# Fitting a minibinder to a bacterial rhodanese domain

A surface that mixes charged and oily side chains poses a chemical dilemma. Covering the oily groups is favorable, but it can also strip water from neighboring charges, which then need new partners. The target here, a bacterial rhodanese domain-containing protein, presents such a surface to a helical minibinder of 92 residues.

Target sequence: MAHSQRFLDLCNEARKVVKECSCDDVKQWQDEGKQFVLVDVREESEWAASRISGAEYMGRGIIERDLEGKYPALDTCIVLYCGGGYRSALSAEFIQRMGYTDVISMDGGFREWKMKSYPISK

Starting binder: MSEADREFRDAIKDFTDRVYDSASELTDEQERALHDFIEAVKKGDAKAMEKALEAVEKNEKNPIEIPEDAVKDFIEAHKEYRRKKAEEKKAQ

Here is the predicted structure of the unmutated complex.
Amino acid sequence: MAHSQRFLDLCNEARKVVKECSCDDVKQWQDEGKQFVLVDVREESEWAASRISGAEYMGRGIIERDLEGKYPALDTCIVLYCGGGYRSALSAEFIQRMGYTDVISMDGGFREWKMKSYPISK
Amino acid sequence: MSEADREFRDAIKDFTDRVYDSASELTDEQERALHDFIEAVKKGDAKAMEKALEAVEKNEKNPIEIPEDAVKDFIEAHKEYRRKKAEEKKAQ
């Protein structure tokens, strides 16, 4: 659970060049009916246990391969989340390099989402 | 978001990581209590902090012990955050 300093350094460099939002932003966007795709980039076992309601799965190991096949429009609004907002920042950076122009990493991730008692599904 | 704000949000994440190192999973009640503890620290409400921390640890179905240094480090991070925010106001 504790992150190594080298991992944090890598993620914090990505966070300098990616857009971030809060869990509250995402919850509000869902309540307003905003059109966006919420993507869980965690491991399959984490997804299988529980996930944010309304999310779909494309783990970090597959998202670059699979994203364009499902969301070919490069201006699709895509919000990525992981456990705490670090892994998703890395994925957001690579997705931006693929040409996606509206990619956002949700800071706080699934852990903060649960602590706020926001909707989850199993 | 200022550097101080980001640092404090990261301190919250570090604290919650250390809580989950003490238990692989928390009950819904414990997760709500953990949120209450974090909010009580933000407010400086010592009675609310003690009450919430007890609710996290003394759960009948899932008793856990949060390391005292994790709690202490988080409280200290909030004090440092307050100090940096006060300095930002004077500089602006």

All structures and binding effects described here are computed, not measured. Each mutant is compared with the parent sequence, meaning the best design so far, and its edits are dropped unless stated otherwise. Edited positions always belong to the binder.

## 1. Position 31

The binder's second helix takes methionine in place of Glu31, which rests against target Lys114 and forms a salt bridge with it. This mutant's affinity probably stays level with that of the parent sequence, by prediction. Methionine keeps the packing without the charge, suggesting that this bridge adds little.

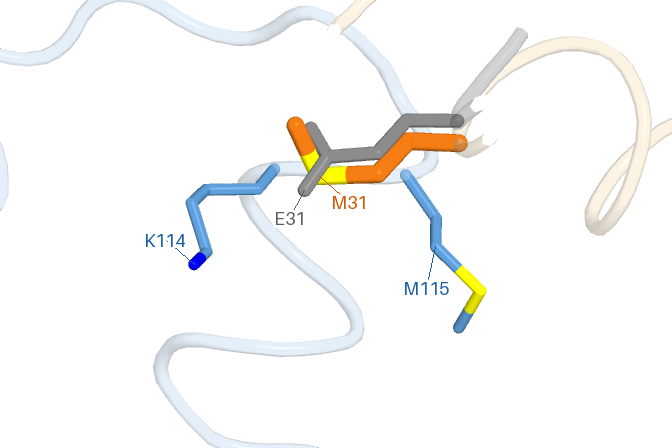
Methionine (orange) in place of Glu31 (gray), with target Lys114 and Met115 (blue). Here and below, any dashes link polar atoms that lie close in one sampled model; only those that persist from model to model count as bonds in the text.

## 2. Positions 10 and 13

The first helix takes glutamate in place of Asp10 and leucine in place of Lys13. Asp10 pairs with target Arg15. Lys13 lies near that same arginine, bridges to target Asp107, touches Tyr86 and hydrogen-bonds to the Gly84 backbone.

Once both edits are in, affinity is expected to be lower. No reliable binding arrangement emerges. Disturbed charge pairing is a plausible cause, though neither edit can be singled out.

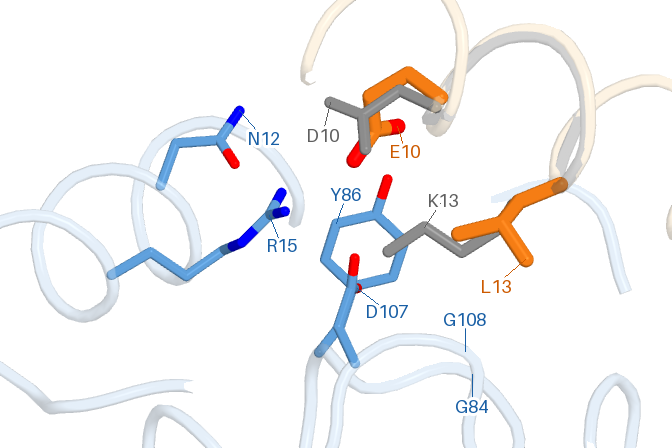
Glu10 and Leu13 overlaid on the earlier pose, near target Arg15, Tyr86 and Asp107.

## 3. Positions 13 and 16

Leucine in place of Lys13, the partner of target Asp107, now comes with glutamate in place of Thr16, which leans on target Met115. Modelling suggests much poorer binding and leaves the binder's placement uncertain. A carboxylate may be costly to bury beside an oily methionine.

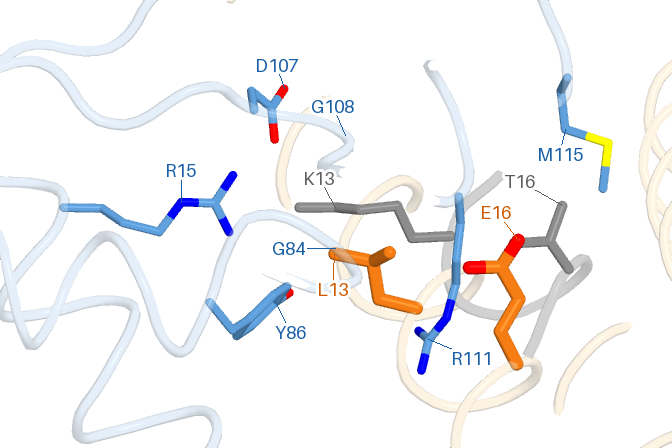
Leu13 and Glu16, with target Asp107, Arg111 and Met115.

## 4. Positions 10 and 35

This mutant has glutamate in place of Asp10, which pairs with target Arg15, and arginine in place of His35, a second-helix contact of target Met115. It is predicted to underperform the parent sequence. Its contacts cannot be trusted, but either longer side chain might fit poorly.

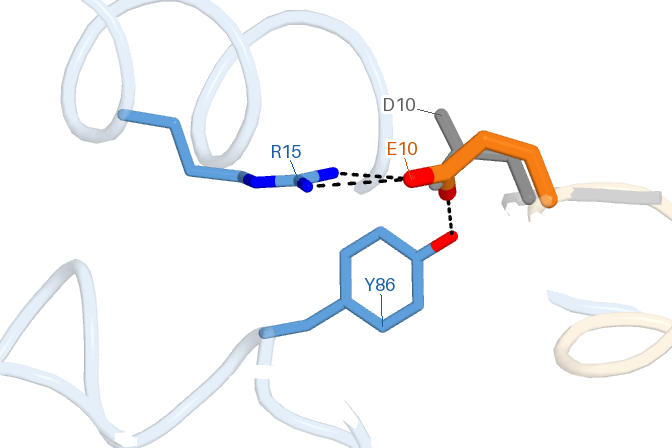
Glutamate in place of Asp10, with target Arg15 and Tyr86.

## 5. Positions 56 and 68

The third helix takes isoleucine in place of Val56, and the fourth takes lysine in place of Glu68. Neither original residue consistently meets the target. With these edits, the parent sequence is expected to be matched. The replacements make no lasting contact either, which probably explains the tolerance.

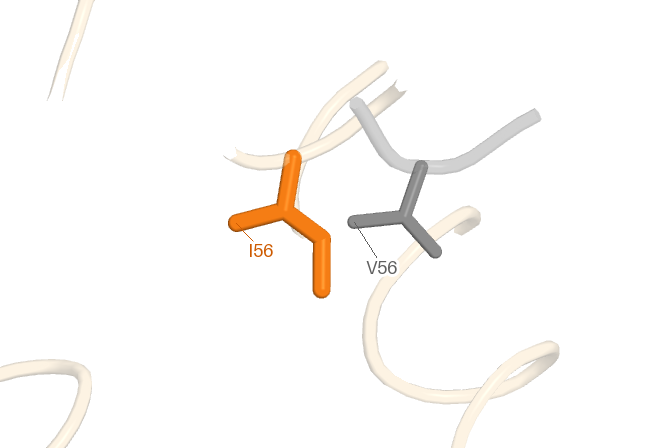
Isoleucine in place of Val56, with no target residue close enough to draw.

## 6. Position 10

The edit is proline in place of Asp10, the partner of target Arg15. Predicted affinity sinks far below that of the parent sequence, with no dependable model of the complex. Proline cannot form a salt bridge and lacks the backbone hydrogen-bond donor that a helix uses, so both pairing and shape may suffer.

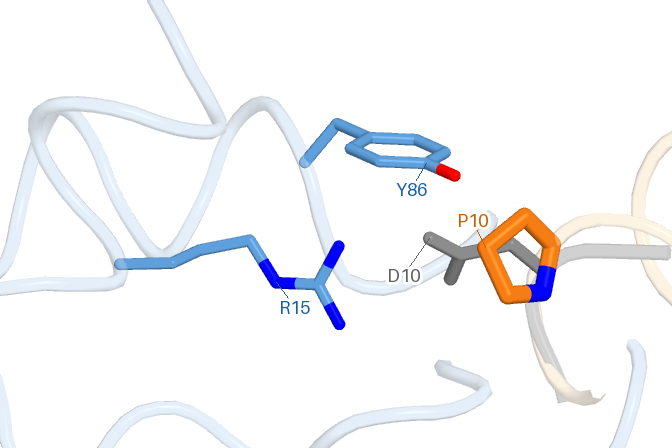
Pro10 overlaid on the earlier pose, with target Arg15 and Tyr86.

## 7. Position 13

Now the only edit is leucine in place of Lys13, which contacts target Gly84, Tyr86 and Asp107. Once it is in, computed affinity is about unchanged.

The binder sits differently, however, with Leu13 against target Arg111, Glu112 and Met115. New packing may offset the lost polar bonds. This also implicates the accompanying glutamates in mutants 2 and 3, at least alongside leucine.

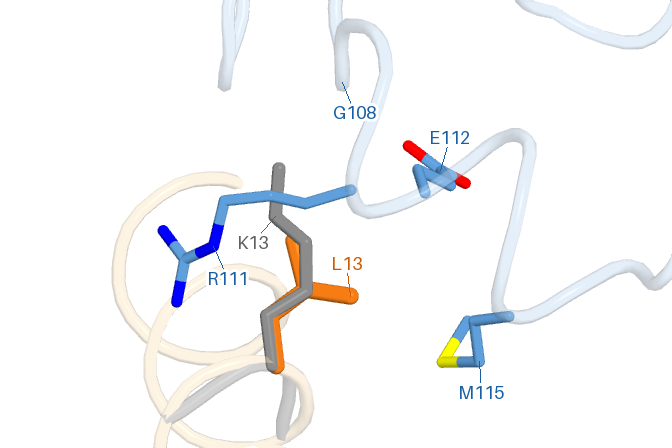
Leu13 with target Arg111, Glu112 and Met115, the old binder overlaid on the new pose.

## 8. Positions 13 and 17

Phenylalanine in place of Lys13 joins tyrosine in place of Asp17. The original residues, a helical turn apart, bridge to target Asp107 and Arg111 respectively. Modelling suggests poorer binding, without a convincing pose. The rings may fail to repay the lost charge pairs when introduced together.

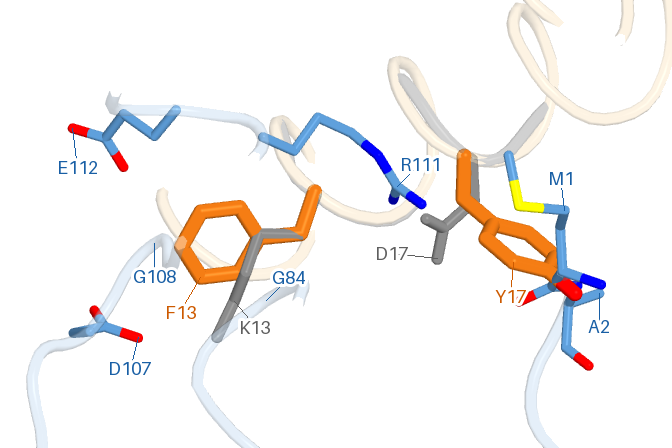
Phe13 and Tyr17 overlaid on the earlier pose, near target Ala2, Asp107 and Arg111.

## 9. Positions 9 and 35

This mutant carries lysine in place of Arg9, which bridges to target Asp107 and Glu112, and tryptophan in place of His35, beside target Met115. It is predicted to underperform the parent sequence, and its geometry is unresolved. Lysine may span the acids less well than arginine's broad tip, or tryptophan may crowd the methionine.

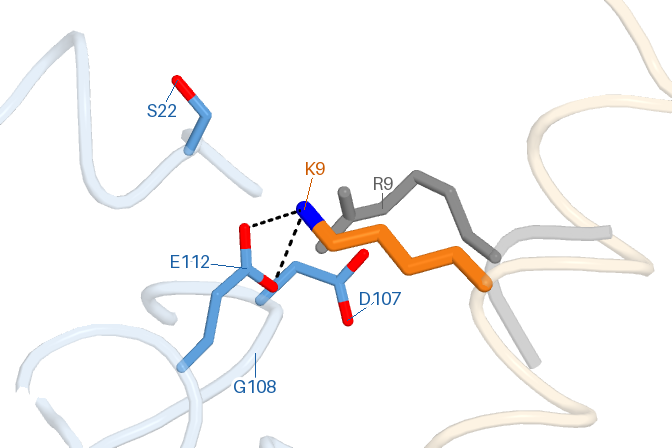
Lysine in place of Arg9, with target Asp107 and Glu112.

## 10. Position 17

Here tyrosine in place of Asp17, the partner of target Arg111, stands alone. If it goes ahead, the parent sequence is predicted to be outperformed, so Tyr17 is carried forward.

The tyrosine lies against target His3 and Arg111, while binder Arg18 gains contact with target Ala2. Broader packing apparently outweighs the salt bridge. By comparison, Phe13 looks like the liability in mutant 8.

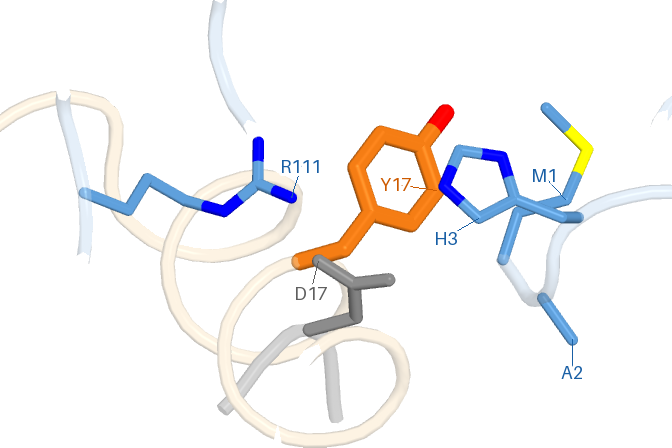
Tyrosine in place of Asp17, with target Ala2, His3 and Arg111.

## 11. Position 13

The edit is arginine in place of Lys13, which sits among target Gly84, Tyr86 and Asp107. Once it is in, affinity is expected to be much lower, and no clear pose is found. The charge is conserved, so the bulkier tip may be the trouble, especially near positive target Arg15.

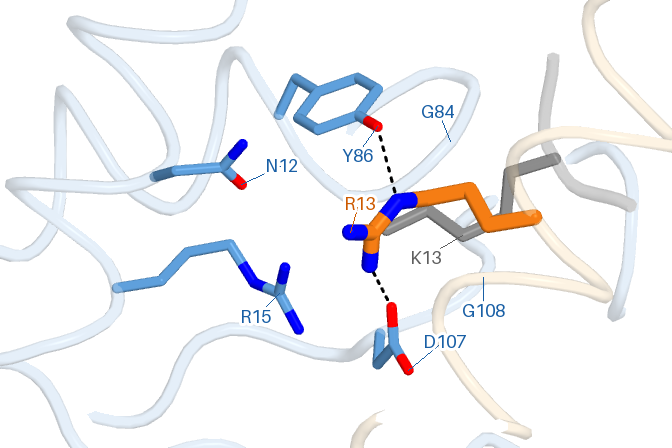
Arginine in place of Lys13, with target Arg15, Gly84, Tyr86 and Asp107.

## 12. Positions 13 and 18

Histidine in place of Lys13, the partner of target Asp107, accompanies valine in place of Arg18, which touches target Ala2. Calculation suggests poorer binding.

His13 still meets target Tyr86, but offers Asp107 a hydrogen bond instead of a salt bridge. Val18 touches target Met1, and binder Arg9 trades target Glu112 for target Glu20, approaching Arg15. Poorer charge pairing may be responsible, though the edits are not separated.

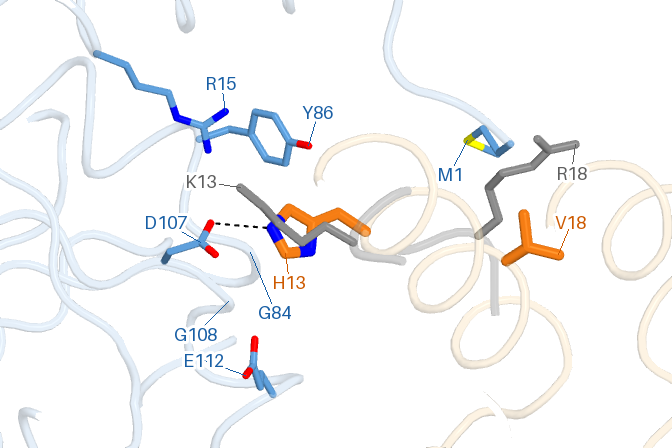
His13 and Val18, with target Met1, Tyr86 and Asp107.

## 13. Position 10

This mutant has valine in place of Asp10, which pairs with target Arg15 but also lies near negative Asp107. It is predicted to fall far short of the parent sequence and cannot be placed reliably. Any relief from repulsion seems outweighed by the lost bridge or valine's weak helix preference.

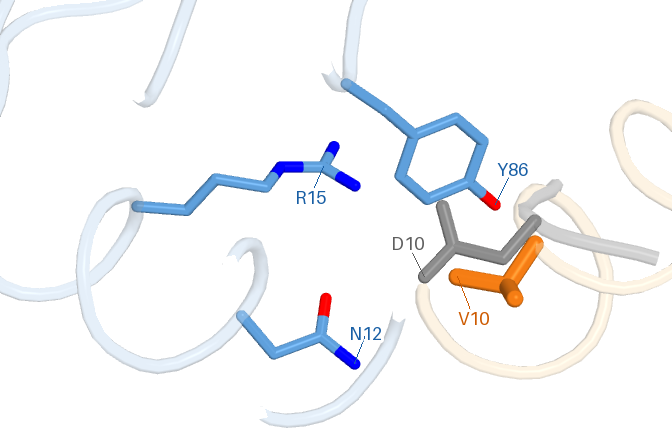
Valine in place of Asp10, with target Asn12, Arg15 and Tyr86.

## 14. Position 16

The edit is aspartate in place of Thr16, which rests on target Met115. If it goes ahead, the parent sequence remains by far the better predicted binder. The new contacts are uncertain, but as in mutant 3, an acid seems ill suited to this nonpolar neighbor.

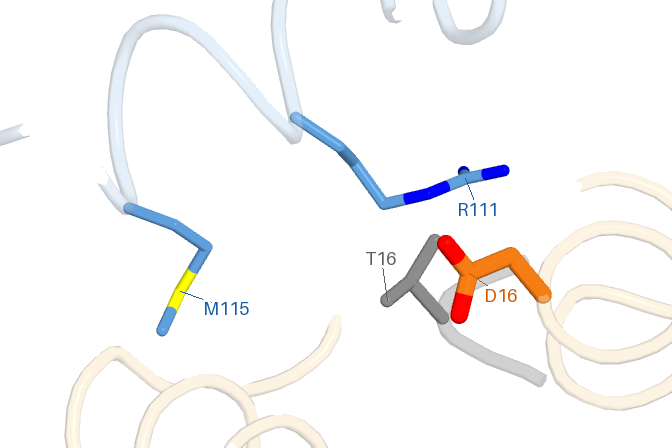
Aspartate in place of Thr16, with target Arg111 and Met115.

## 15. Position 31

This mutant has tyrosine in place of Glu31, the partner of target Lys114. Its predicted affinity rises far above that of the parent sequence, and Tyr31 is kept.

The tyrosine contacts target Arg111, Lys114 and Met115 and hydrogen-bonds to Lys114. Binder Asp28 also gains a salt bridge to target Lys122. A broad ring with a polar tip may supply what methionine could not in mutant 1.

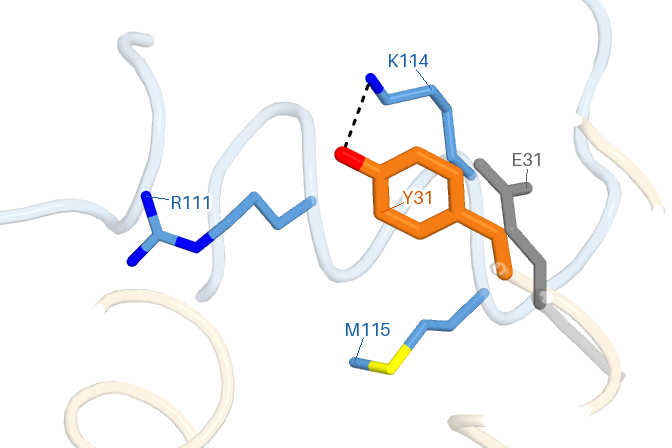
Tyrosine in place of Glu31, with target Arg111, Lys114 and Met115.

## 16. Positions 6 and 31

Glycine in place of Arg6, near target Arg15, joins arginine in place of Tyr31, which covers target Arg111, Lys114 and Met115. Once both are in, affinity is expected to be much lower, with no trustworthy pose. Glycine may loosen the first helix, while Arg31 may repel its positive neighbors.

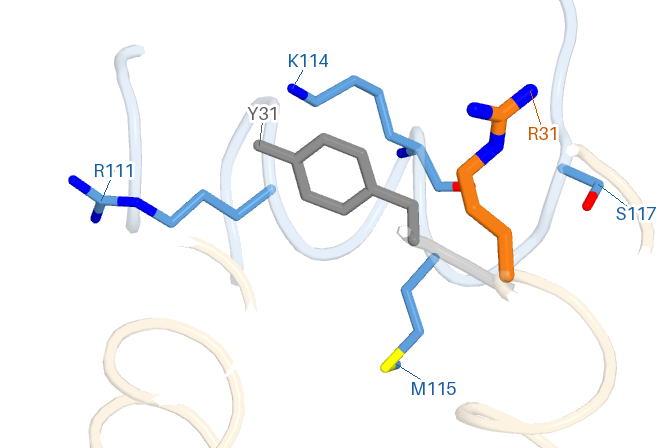
Arginine in place of Tyr31, with target Arg111, Lys114 and Met115.

## 17. Position 13

Arginine in place of Lys13 returns, now with Tyr31 present. Here the lysine touches target Tyr86 and Gly108, bridges to Asp107 and hydrogen-bonds through its backbone to Arg111. Modelling again suggests much poorer binding and no settled placement. Gains elsewhere apparently do not make room for arginine.

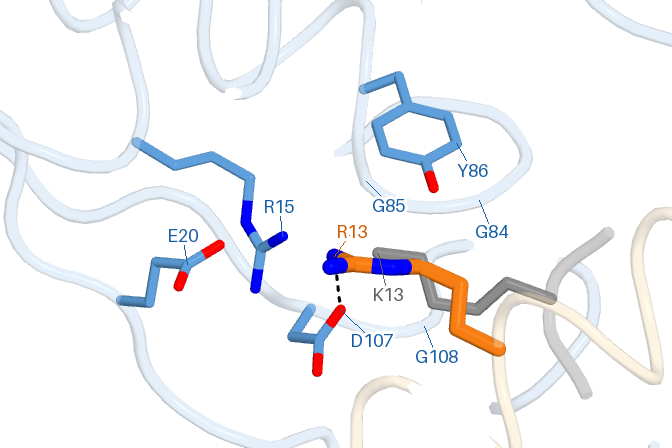
Arginine in place of Lys13, with target Arg15, Tyr86, Asp107 and Gly108.

## 18. Positions 20 and 32

Glutamate in place of Tyr20, a first-helix contact of target Arg111, comes with valine in place of Arg32, which grazes target Ser117 from the second helix. This binder is predicted to outbind the parent sequence, and both edits are kept.

Binder Glu20 still lies against target Arg111 and adds salt bridges to it and Lys114, while Val32 only brushes Ser117. Binder Lys13 and Tyr31 lose packing against target Asp107 and Arg111 respectively. The new bridges are a plausible explanation, but neither edit is tested alone.

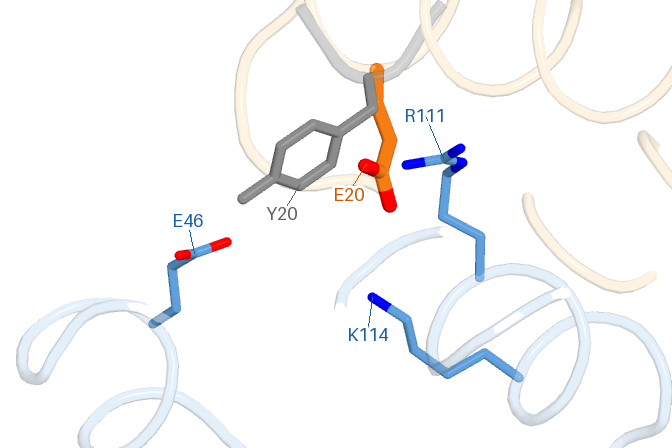
Glutamate in place of Tyr20, with target Glu46, Arg111 and Lys114.

## What the target asks of a binder

The best design combines Tyr17, Glu20, Tyr31 and Val32. It has a confidently modelled interface and is predicted to bind far better than the start.

Its sequence: MSEADREFRDAIKDFTYRVEDSASELTDEQYVALHDFIEAVKKGDAKAMEKALEAVEKNEKNPIEIPEDAVKDFIEAHKEYRRKKAEEKKAQ

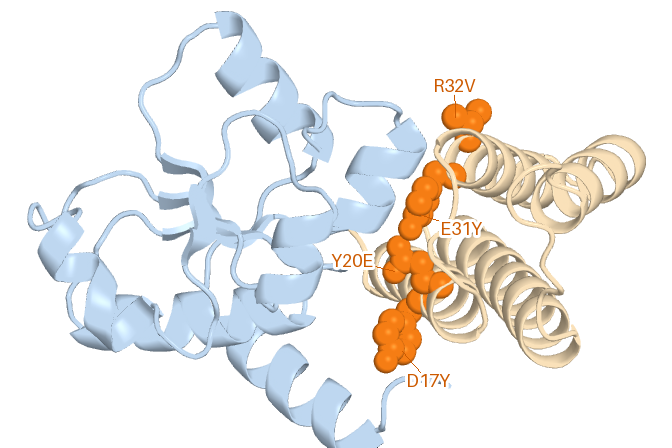
The whole complex, with the target pale blue, the binder pale orange and side chains that differ from the start as orange spheres.

The predictions favor keeping a charged cluster on the first helix: Arg9 facing target Asp107 and Glu112, Asp10 facing target Arg15, and Lys13 facing target Asp107. They favor tyrosines at 17 and 31, against target His3 and Arg111 and against target Lys114 and Met115 respectively. An acid at binder position 20 appears to suit target Arg111 and Lys114, at least with Val32 present. Around target Met115, the binder retains Thr16, Leu34, His35 and Ile38, although Leu34 and Ile38 are never varied.

The predictions disfavor acids at 16, proline or valine at 10, and arginine at 13, where leucine alone is tolerated only with a different pose. At this site, they suggest, a side chain needs a suitable shape as well as a suitable charge.